The target is the response regulator protein TmoT from Pseudovibrio.

Target sequence: MIYIVEDDVSVRDAIARMFESLDLSCAAFADGESFLADASPRLEDTVFVDLHLPGLAGSDLIEKVAALDEAPQIVAISGQPLWKITRELPKMNATPIVRKPLKEQDLLTYV

Starting nanobody, numbered sequentially along the chain: QVQLQESGGGLVQAGGSLRLSCAASGNSISDYDIGWYRQAPGKEREFVAAIDTDGTTHYADSVKGRFTISRDNAKNTVYLQMNSLKPEDTAVYYCASILRGYWGQGTQVTVSS

Backbone model:
């Protein structure tokens, strides 16, 4: 199962359609709160988290998901330029990051 | 997967120089944006310098003009040249792949007055 947490509806829809075209199950969420309420990620799952989310910050969501007993693979998504990402890296606890604009190849690296 | 290993740390007098190496194995270092980070005792790990895949470099203000990051693709290694060292540069230095979450084990740099 692939999970996407991204507030931009056009990005969510584009990614979900891309994974569905490859016969990969995908569930998309607009914010961290709805993901935590409705998703049940498992060890074999992958969760893509936009660092810039409304409400619960993406970094806080990543921390909560990583604390699960059988935590899934977590991949951060960032629209920030590389020089800003370098300043945040120490707080990411070895979480890999995919930069926007999102490319199929970059997402498939982690699936 | 890439594995990163730092070397070149040690004890040096203030005003001196050291060159740190970050050697990659498993994959080509040219595929990664590589950063140097440091952590002094009792402090949070902080950014020092980075080189991206196209060769663009970035520096923290505290090291700008004194430190130089470079890459040698033939040796699969990223270097941090540290000049005009100060006691406040004392830390464990780590290299990391900025986007992929791979970290080295760290190398100690100690600058005595």

All structures and binding outcomes here are computer predictions, not measurements.

## Round 1: A96L

The binder's A96, in CDR3, only grazes target L89. What happens when it becomes a larger hydrophobic residue, leucine?

Result: The variant ranks lower than the starting design, which remains the incumbent. The model cannot place it on the target with confidence, possibly because leucine needs more room than this position offers.

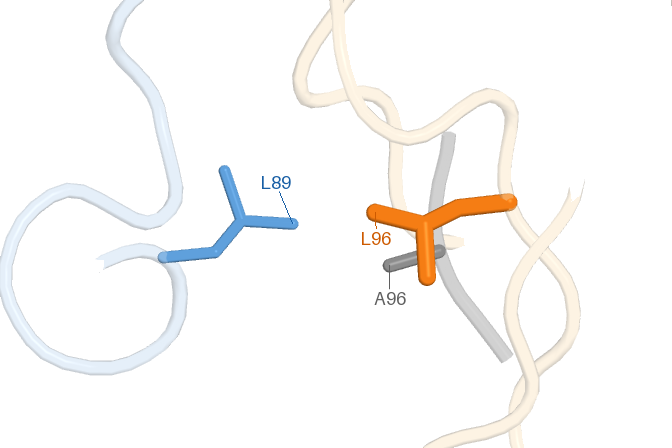
A96L beside target L89, with the old side chain in gray, the new one in orange and target residues in blue. Each close-up shows one of several predicted models, with close polar atoms joined by dashes; the text follows the consensus of the predictions, so the two can differ.

## Round 2: L99I

The binder's L99, in CDR3, lies against target L82, I85, I97 and R99, and forms a backbone-to-backbone hydrogen bond with I97. How does its isomer, isoleucine, compare?

Result: This is a predicted loss, and no reliable binding pose emerges. Isoleucine is just as greasy but branches nearer the backbone, which may interfere with the close approach to target I97.

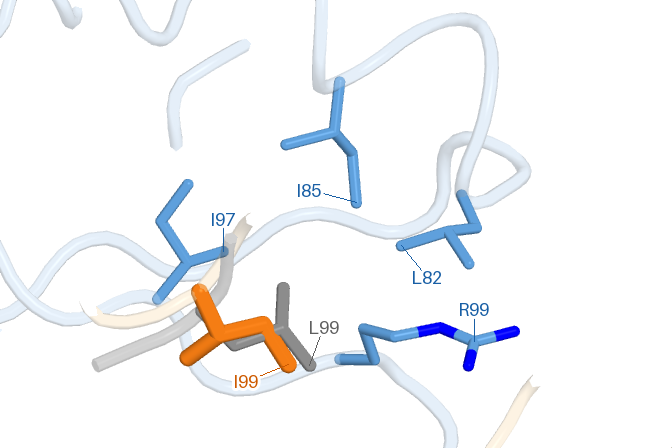
L99I with target L82, I85, I97 and R99.

## Round 3: D33E

In CDR1, the binder's D33 rests against target L82. What does glutamate, with the same charge and one more carbon, do here?

Result: D33E is inferior by the score, and its placement is uncertain. A longer acid is probably an awkward neighbour for the target's nonpolar leucine.

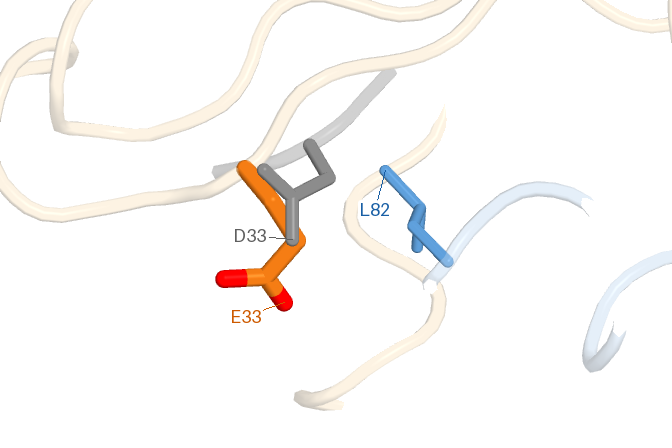
D33E next to target L82.

## Round 4: G101F

The binder's G101, in CDR3, makes only glancing contact with target A94. What follows from putting a phenylalanine ring there?

Result: The variant is expected to be a weaker binder, and the model settles on no convincing complex. The ring may cost the loop some of glycine's flexibility without making compensating interactions.

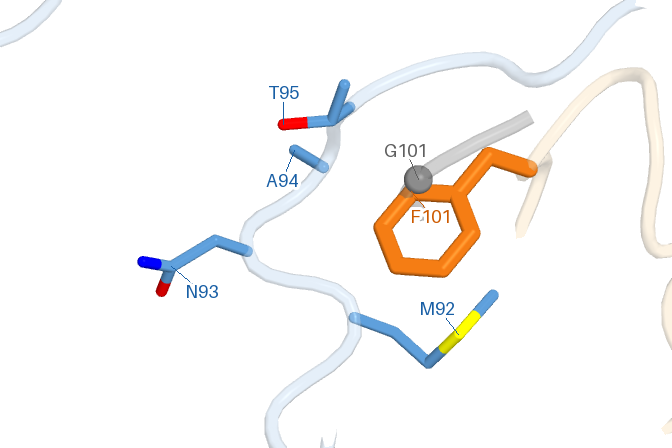
G101F with target M92, N93, A94 and T95.

## Round 5: L99P

The binder's L99 combines side-chain packing on target L82, I85, I97 and R99 with a backbone hydrogen bond to I97. How does proline fare in its place?

Result: L99P ranks below the incumbent and has no dependable pose. Proline lacks a backbone NH, restricts the chain and has less reach than leucine, so it could disturb both the pairing and the packing.

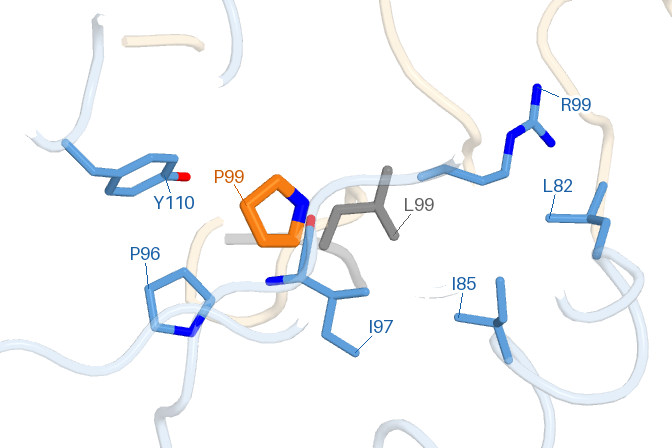
L99P with target L82, I85, P96, I97, R99 and Y110.

## Round 6: D33G

The binder's D33 holds an acidic group near target L82. What if glycine removes that side chain altogether?

Result: The predicted gain is large, and D33G becomes the incumbent. G33 has no persistent contact with the target, but the interface shifts around it. Binder R45 now meets target P90, F47 meets target R87, and the Y59 backbone forms a hydrogen bond with R87. Meanwhile, binder D52 leaves target L82 and H58 leaves target W83.

Since a longer acid did worse, the likely benefit is the removal of a charged obstacle beside L82, letting the nanobody's framework settle against the target helix.

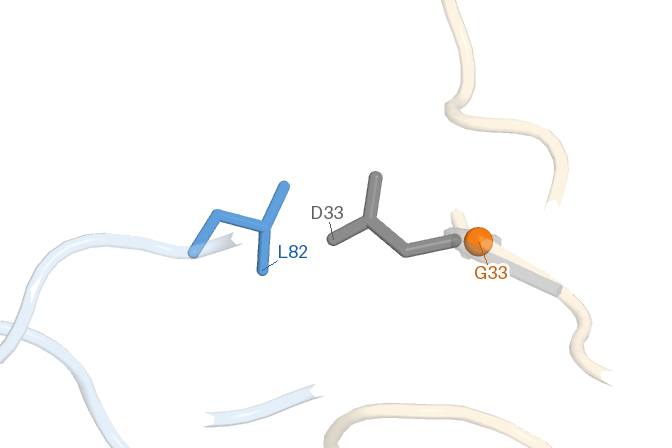
D33G next to target L82.

## Round 7: L99I

With G33 in place, the binder's L99 packs against target I97 and R99 and keeps its backbone bond to I97. How does isoleucine behave in this setting?

Result: It is far inferior by the score, again with no trustworthy pose. Losses in both backgrounds suggest that leucine's shape matters as well as its hydrophobicity.

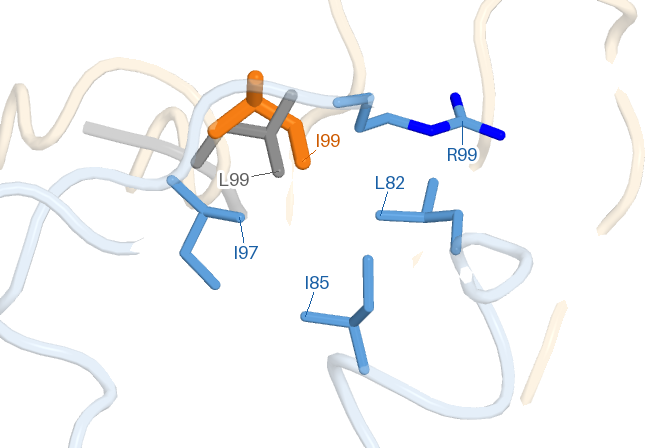
L99I in the D33G design, with target L82, I85, I97 and R99.

## Round 8: I98L

The binder's I98, in CDR3, sits against target T86. Does switching it to leucine make a difference?

Result: The two rank about level, and the incumbent keeps I98. L98 touches T86 just as isoleucine does. Unlike position 99, this site appears indifferent to where the aliphatic side chain branches.

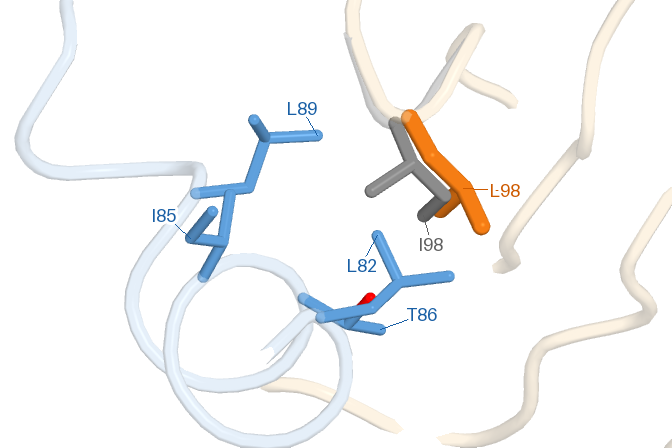
I98L with target L82, I85, T86 and L89.

## Round 9: G101A

In the incumbent, binder G101 brushes target A94, T95 and P96. What is the effect of adding a single methyl group?

Result: G101A brings a large predicted loss and leaves the pose unresolved. Like phenylalanine, alanine gives up glycine's backbone freedom while offering no side-chain hydrogen bond, which may be a poor trade beside this target loop.

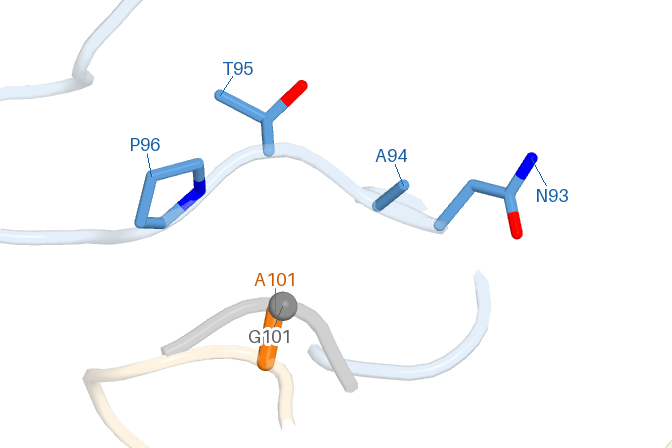
G101A with target N93, A94, T95 and P96.

## Round 10: I34T

The binder's I34, in CDR1, has no lasting contact with the target. What does the smaller, more polar threonine change?

Result: The variant ranks far lower. T34 also stays clear of the target, yet binder R45 loses target P90, H58 returns to target W83, and D52 regains target L82 and forms a salt bridge with target R99.

This partly reverses the shift seen with D33G. Position 34 usually points into a nanobody's core, so threonine may act indirectly by loosening the support for the binding loops.

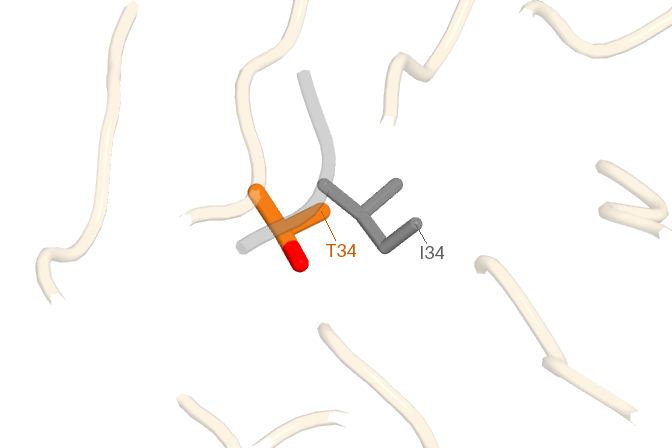
I34T, with no target residue near enough to be drawn.

## Round 11: I98E

Binder I98 presents a hydrocarbon surface to target T86. How does a negatively charged glutamate compare?

Result: I98E is expected to be a much weaker binder, and no credible pose is found. Target L82, I85 and L89 are nearby, so the carboxylate would probably shed water in largely nonpolar surroundings, at considerable cost.

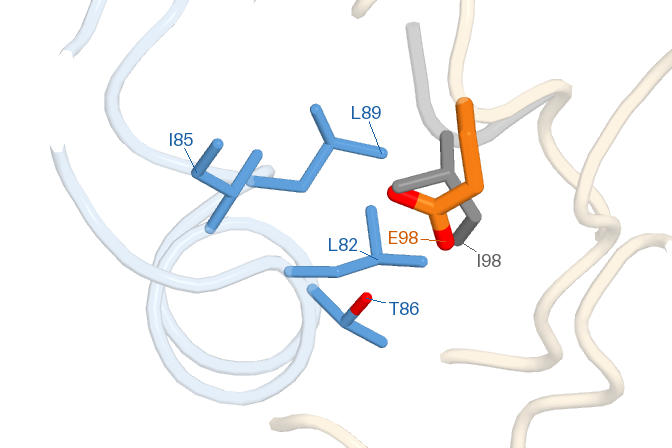
I98E, laid onto the earlier design's pose, with target L82, I85, T86 and L89.

## Round 12: A96S

The binder's A96 lightly touches target L89. What happens when serine adds a hydroxyl group?

Result: The variant is far inferior by the score and cannot be positioned reliably. So faint a contact does not explain so large a drop. With leucine also losing, the position may need to be both small and nonpolar to support CDR3.

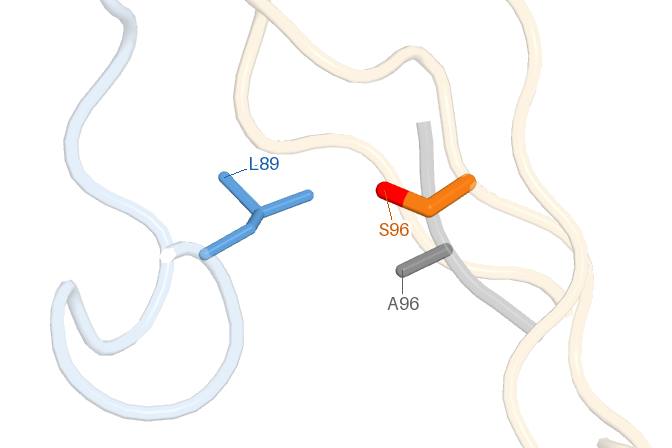
A96S beside target L89.

## Round 13: H58M

The binder's H58, in CDR2, touched target W83 at the start but has no stable contact in the incumbent. What does methionine do here?

Result: H58M ranks higher and is carried forward, making D33G/H58M the incumbent. M58 lies against target W83 and T86. Its flexible, nonpolar side chain probably adapts to the tryptophan ring and threonine methyl better than the stiffer, more polar histidine can.

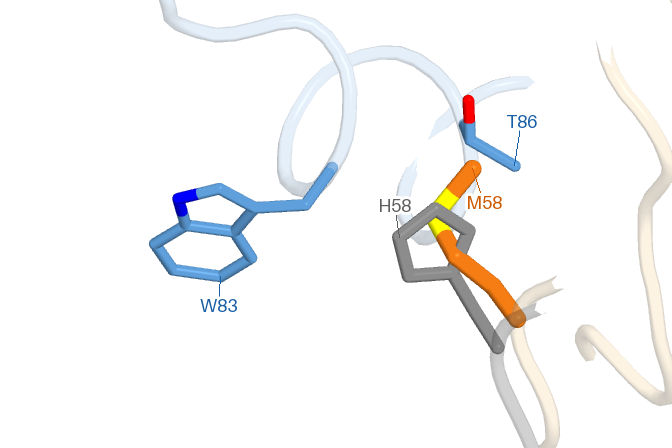
H58M with target W83 and T86.

## Round 14: L99F

Binder L99 still packs against target I97 and R99 and pairs with the I97 backbone. How does the bulkier phenylalanine fare?

Result: The mutation is a predicted loss. F99 keeps those interactions and also reaches target L82 and I85. Binder Y37 gains packing with target T86, while D52 touches target L82 and forms a salt bridge with target R99. However, binder M58 loses target T86 and W103 loses target P90.

The ring may nudge the nanobody out of its preferred seating, so the extra contacts bring no net benefit.

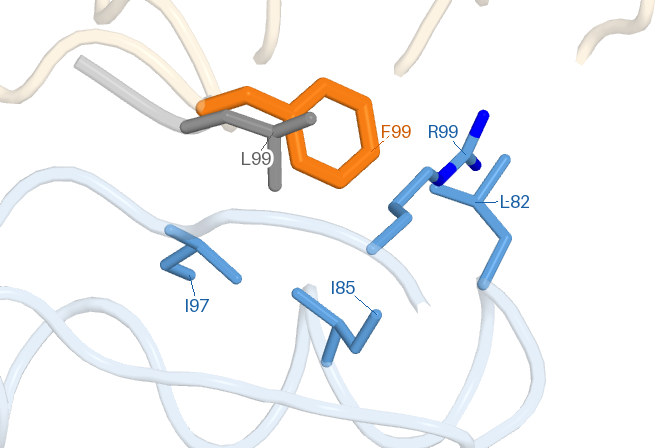
L99F with target L82, I85, I97 and R99.

## Round 15: S97G

The binder's S97, in CDR3, is only marginally in touch with target L89. What comes of trimming it to glycine?

Result: S97G ranks lower than the incumbent. G97 makes no consistent target contact, although binder L99 picks up target L82 and I85. The contacts do not account for the loss; one possibility is that glycine leaves the base of CDR3 too flexible.

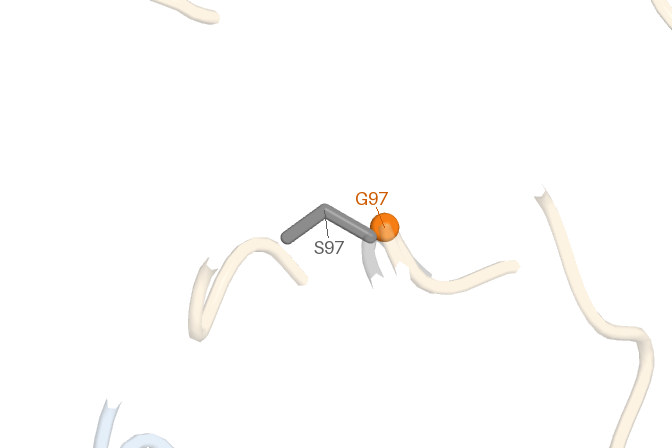
S97G, which has no target residue close enough to show.

## Round 16: I98Q

Binder I98 leans on target T86. What about glutamine, which is polar but uncharged?

Result: The predicted loss is large, and the model finds no firm pose. Glutamate and glutamine both do badly where leucine is tolerated, which points to polarity, rather than charge alone, as the problem.

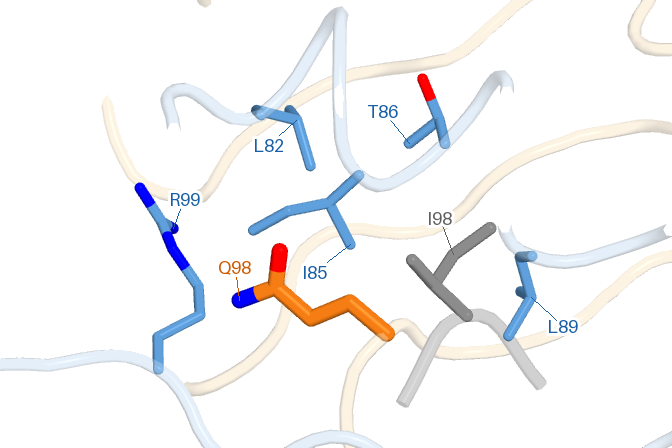
I98Q with target L82, I85, T86, L89 and R99.

## Round 17: G101H

Binder G101 skims target A94, T95 and P96. How does histidine, a ring that can donate and accept hydrogen bonds, perform there?

Result: G101H is superior by the score and joins the incumbent. H101 forms hydrogen bonds with the backbone of target L89, N93 and T95, and packs against L89, M92, A94 and T95. Binder I98, L99 and R100 gain contacts with target L89, L82 and Y110, respectively, while W103 loses target A94.

Alanine and phenylalanine both lost here, albeit in earlier backgrounds, so filling space seems insufficient. Histidine probably repays the loss of glycine by satisfying the target's exposed backbone groups.

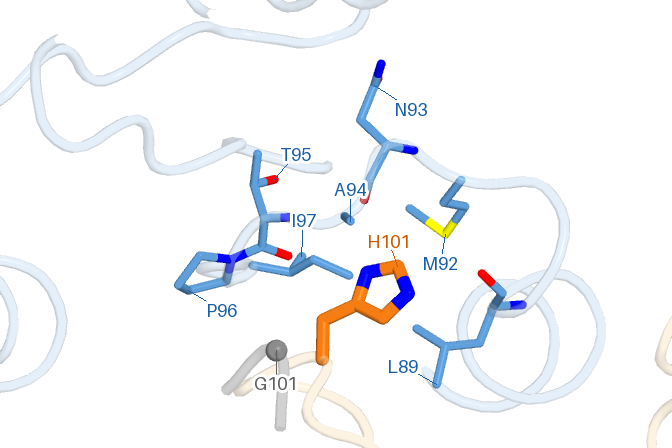
G101H with target L89, M92, N93, A94, T95, P96 and I97.

## The final design

The best design overall is D33G/H58M/G101H. It ranks far above the starting nanobody, and its interface is predicted with confidence.

Final sequence: QVQLQESGGGLVQAGGSLRLSCAASGNSISDYGIGWYRQAPGKEREFVAAIDTDGTTMYADSVKGRFTISRDNAKNTVYLQMNSLKPEDTAVYYCASILRHYWGQGTQVTVSS

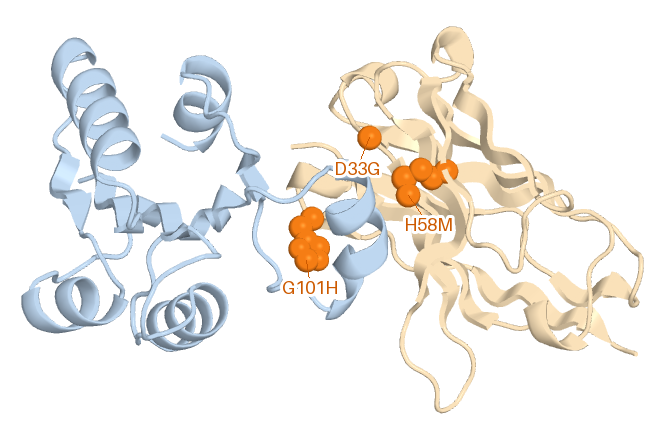
The final complex, with the target in pale blue, the binder in pale orange and the side chains that differ from the start as orange spheres.

## What this target wants from a binder

The predictions favor broad coverage of the target's helical surface from L82 to P90. Binder Y37 forms a hydrogen bond with the T86 backbone and, together with W103, covers L89 and P90. Binder R45 adds packing on P90, F47 rests on T86 and R87, and the Y59 backbone bonds to R87. These binder residues were never varied, so their roles are read from the modelled structure alone. At binder position 58, flexible, nonpolar methionine is favored against target W83, T86 and R87.

In CDR3, the predictions favor isoleucine or leucine at 98, facing target T86 and L89, and leucine specifically at 99, where the backbone pairs with target I97. Histidine is preferred at 101, apparently for its hydrogen bonds to the target backbone at L89, N93 and T95. Next to it, binder R100 packs against and bonds to target Y110. Glycine is favored at binder position 33, and A96, S97 and I34 are best retained despite having little or no target contact.

The changes to avoid in the binder are acids at 33, polar side chains at 98, isoleucine, proline or phenylalanine at 99, and alanine or phenylalanine at 101. New contacts are not enough by themselves: both variants that gain a salt bridge from binder D52 to target R99 also lose framework contact with target P90, and both are predicted to bind more weakly.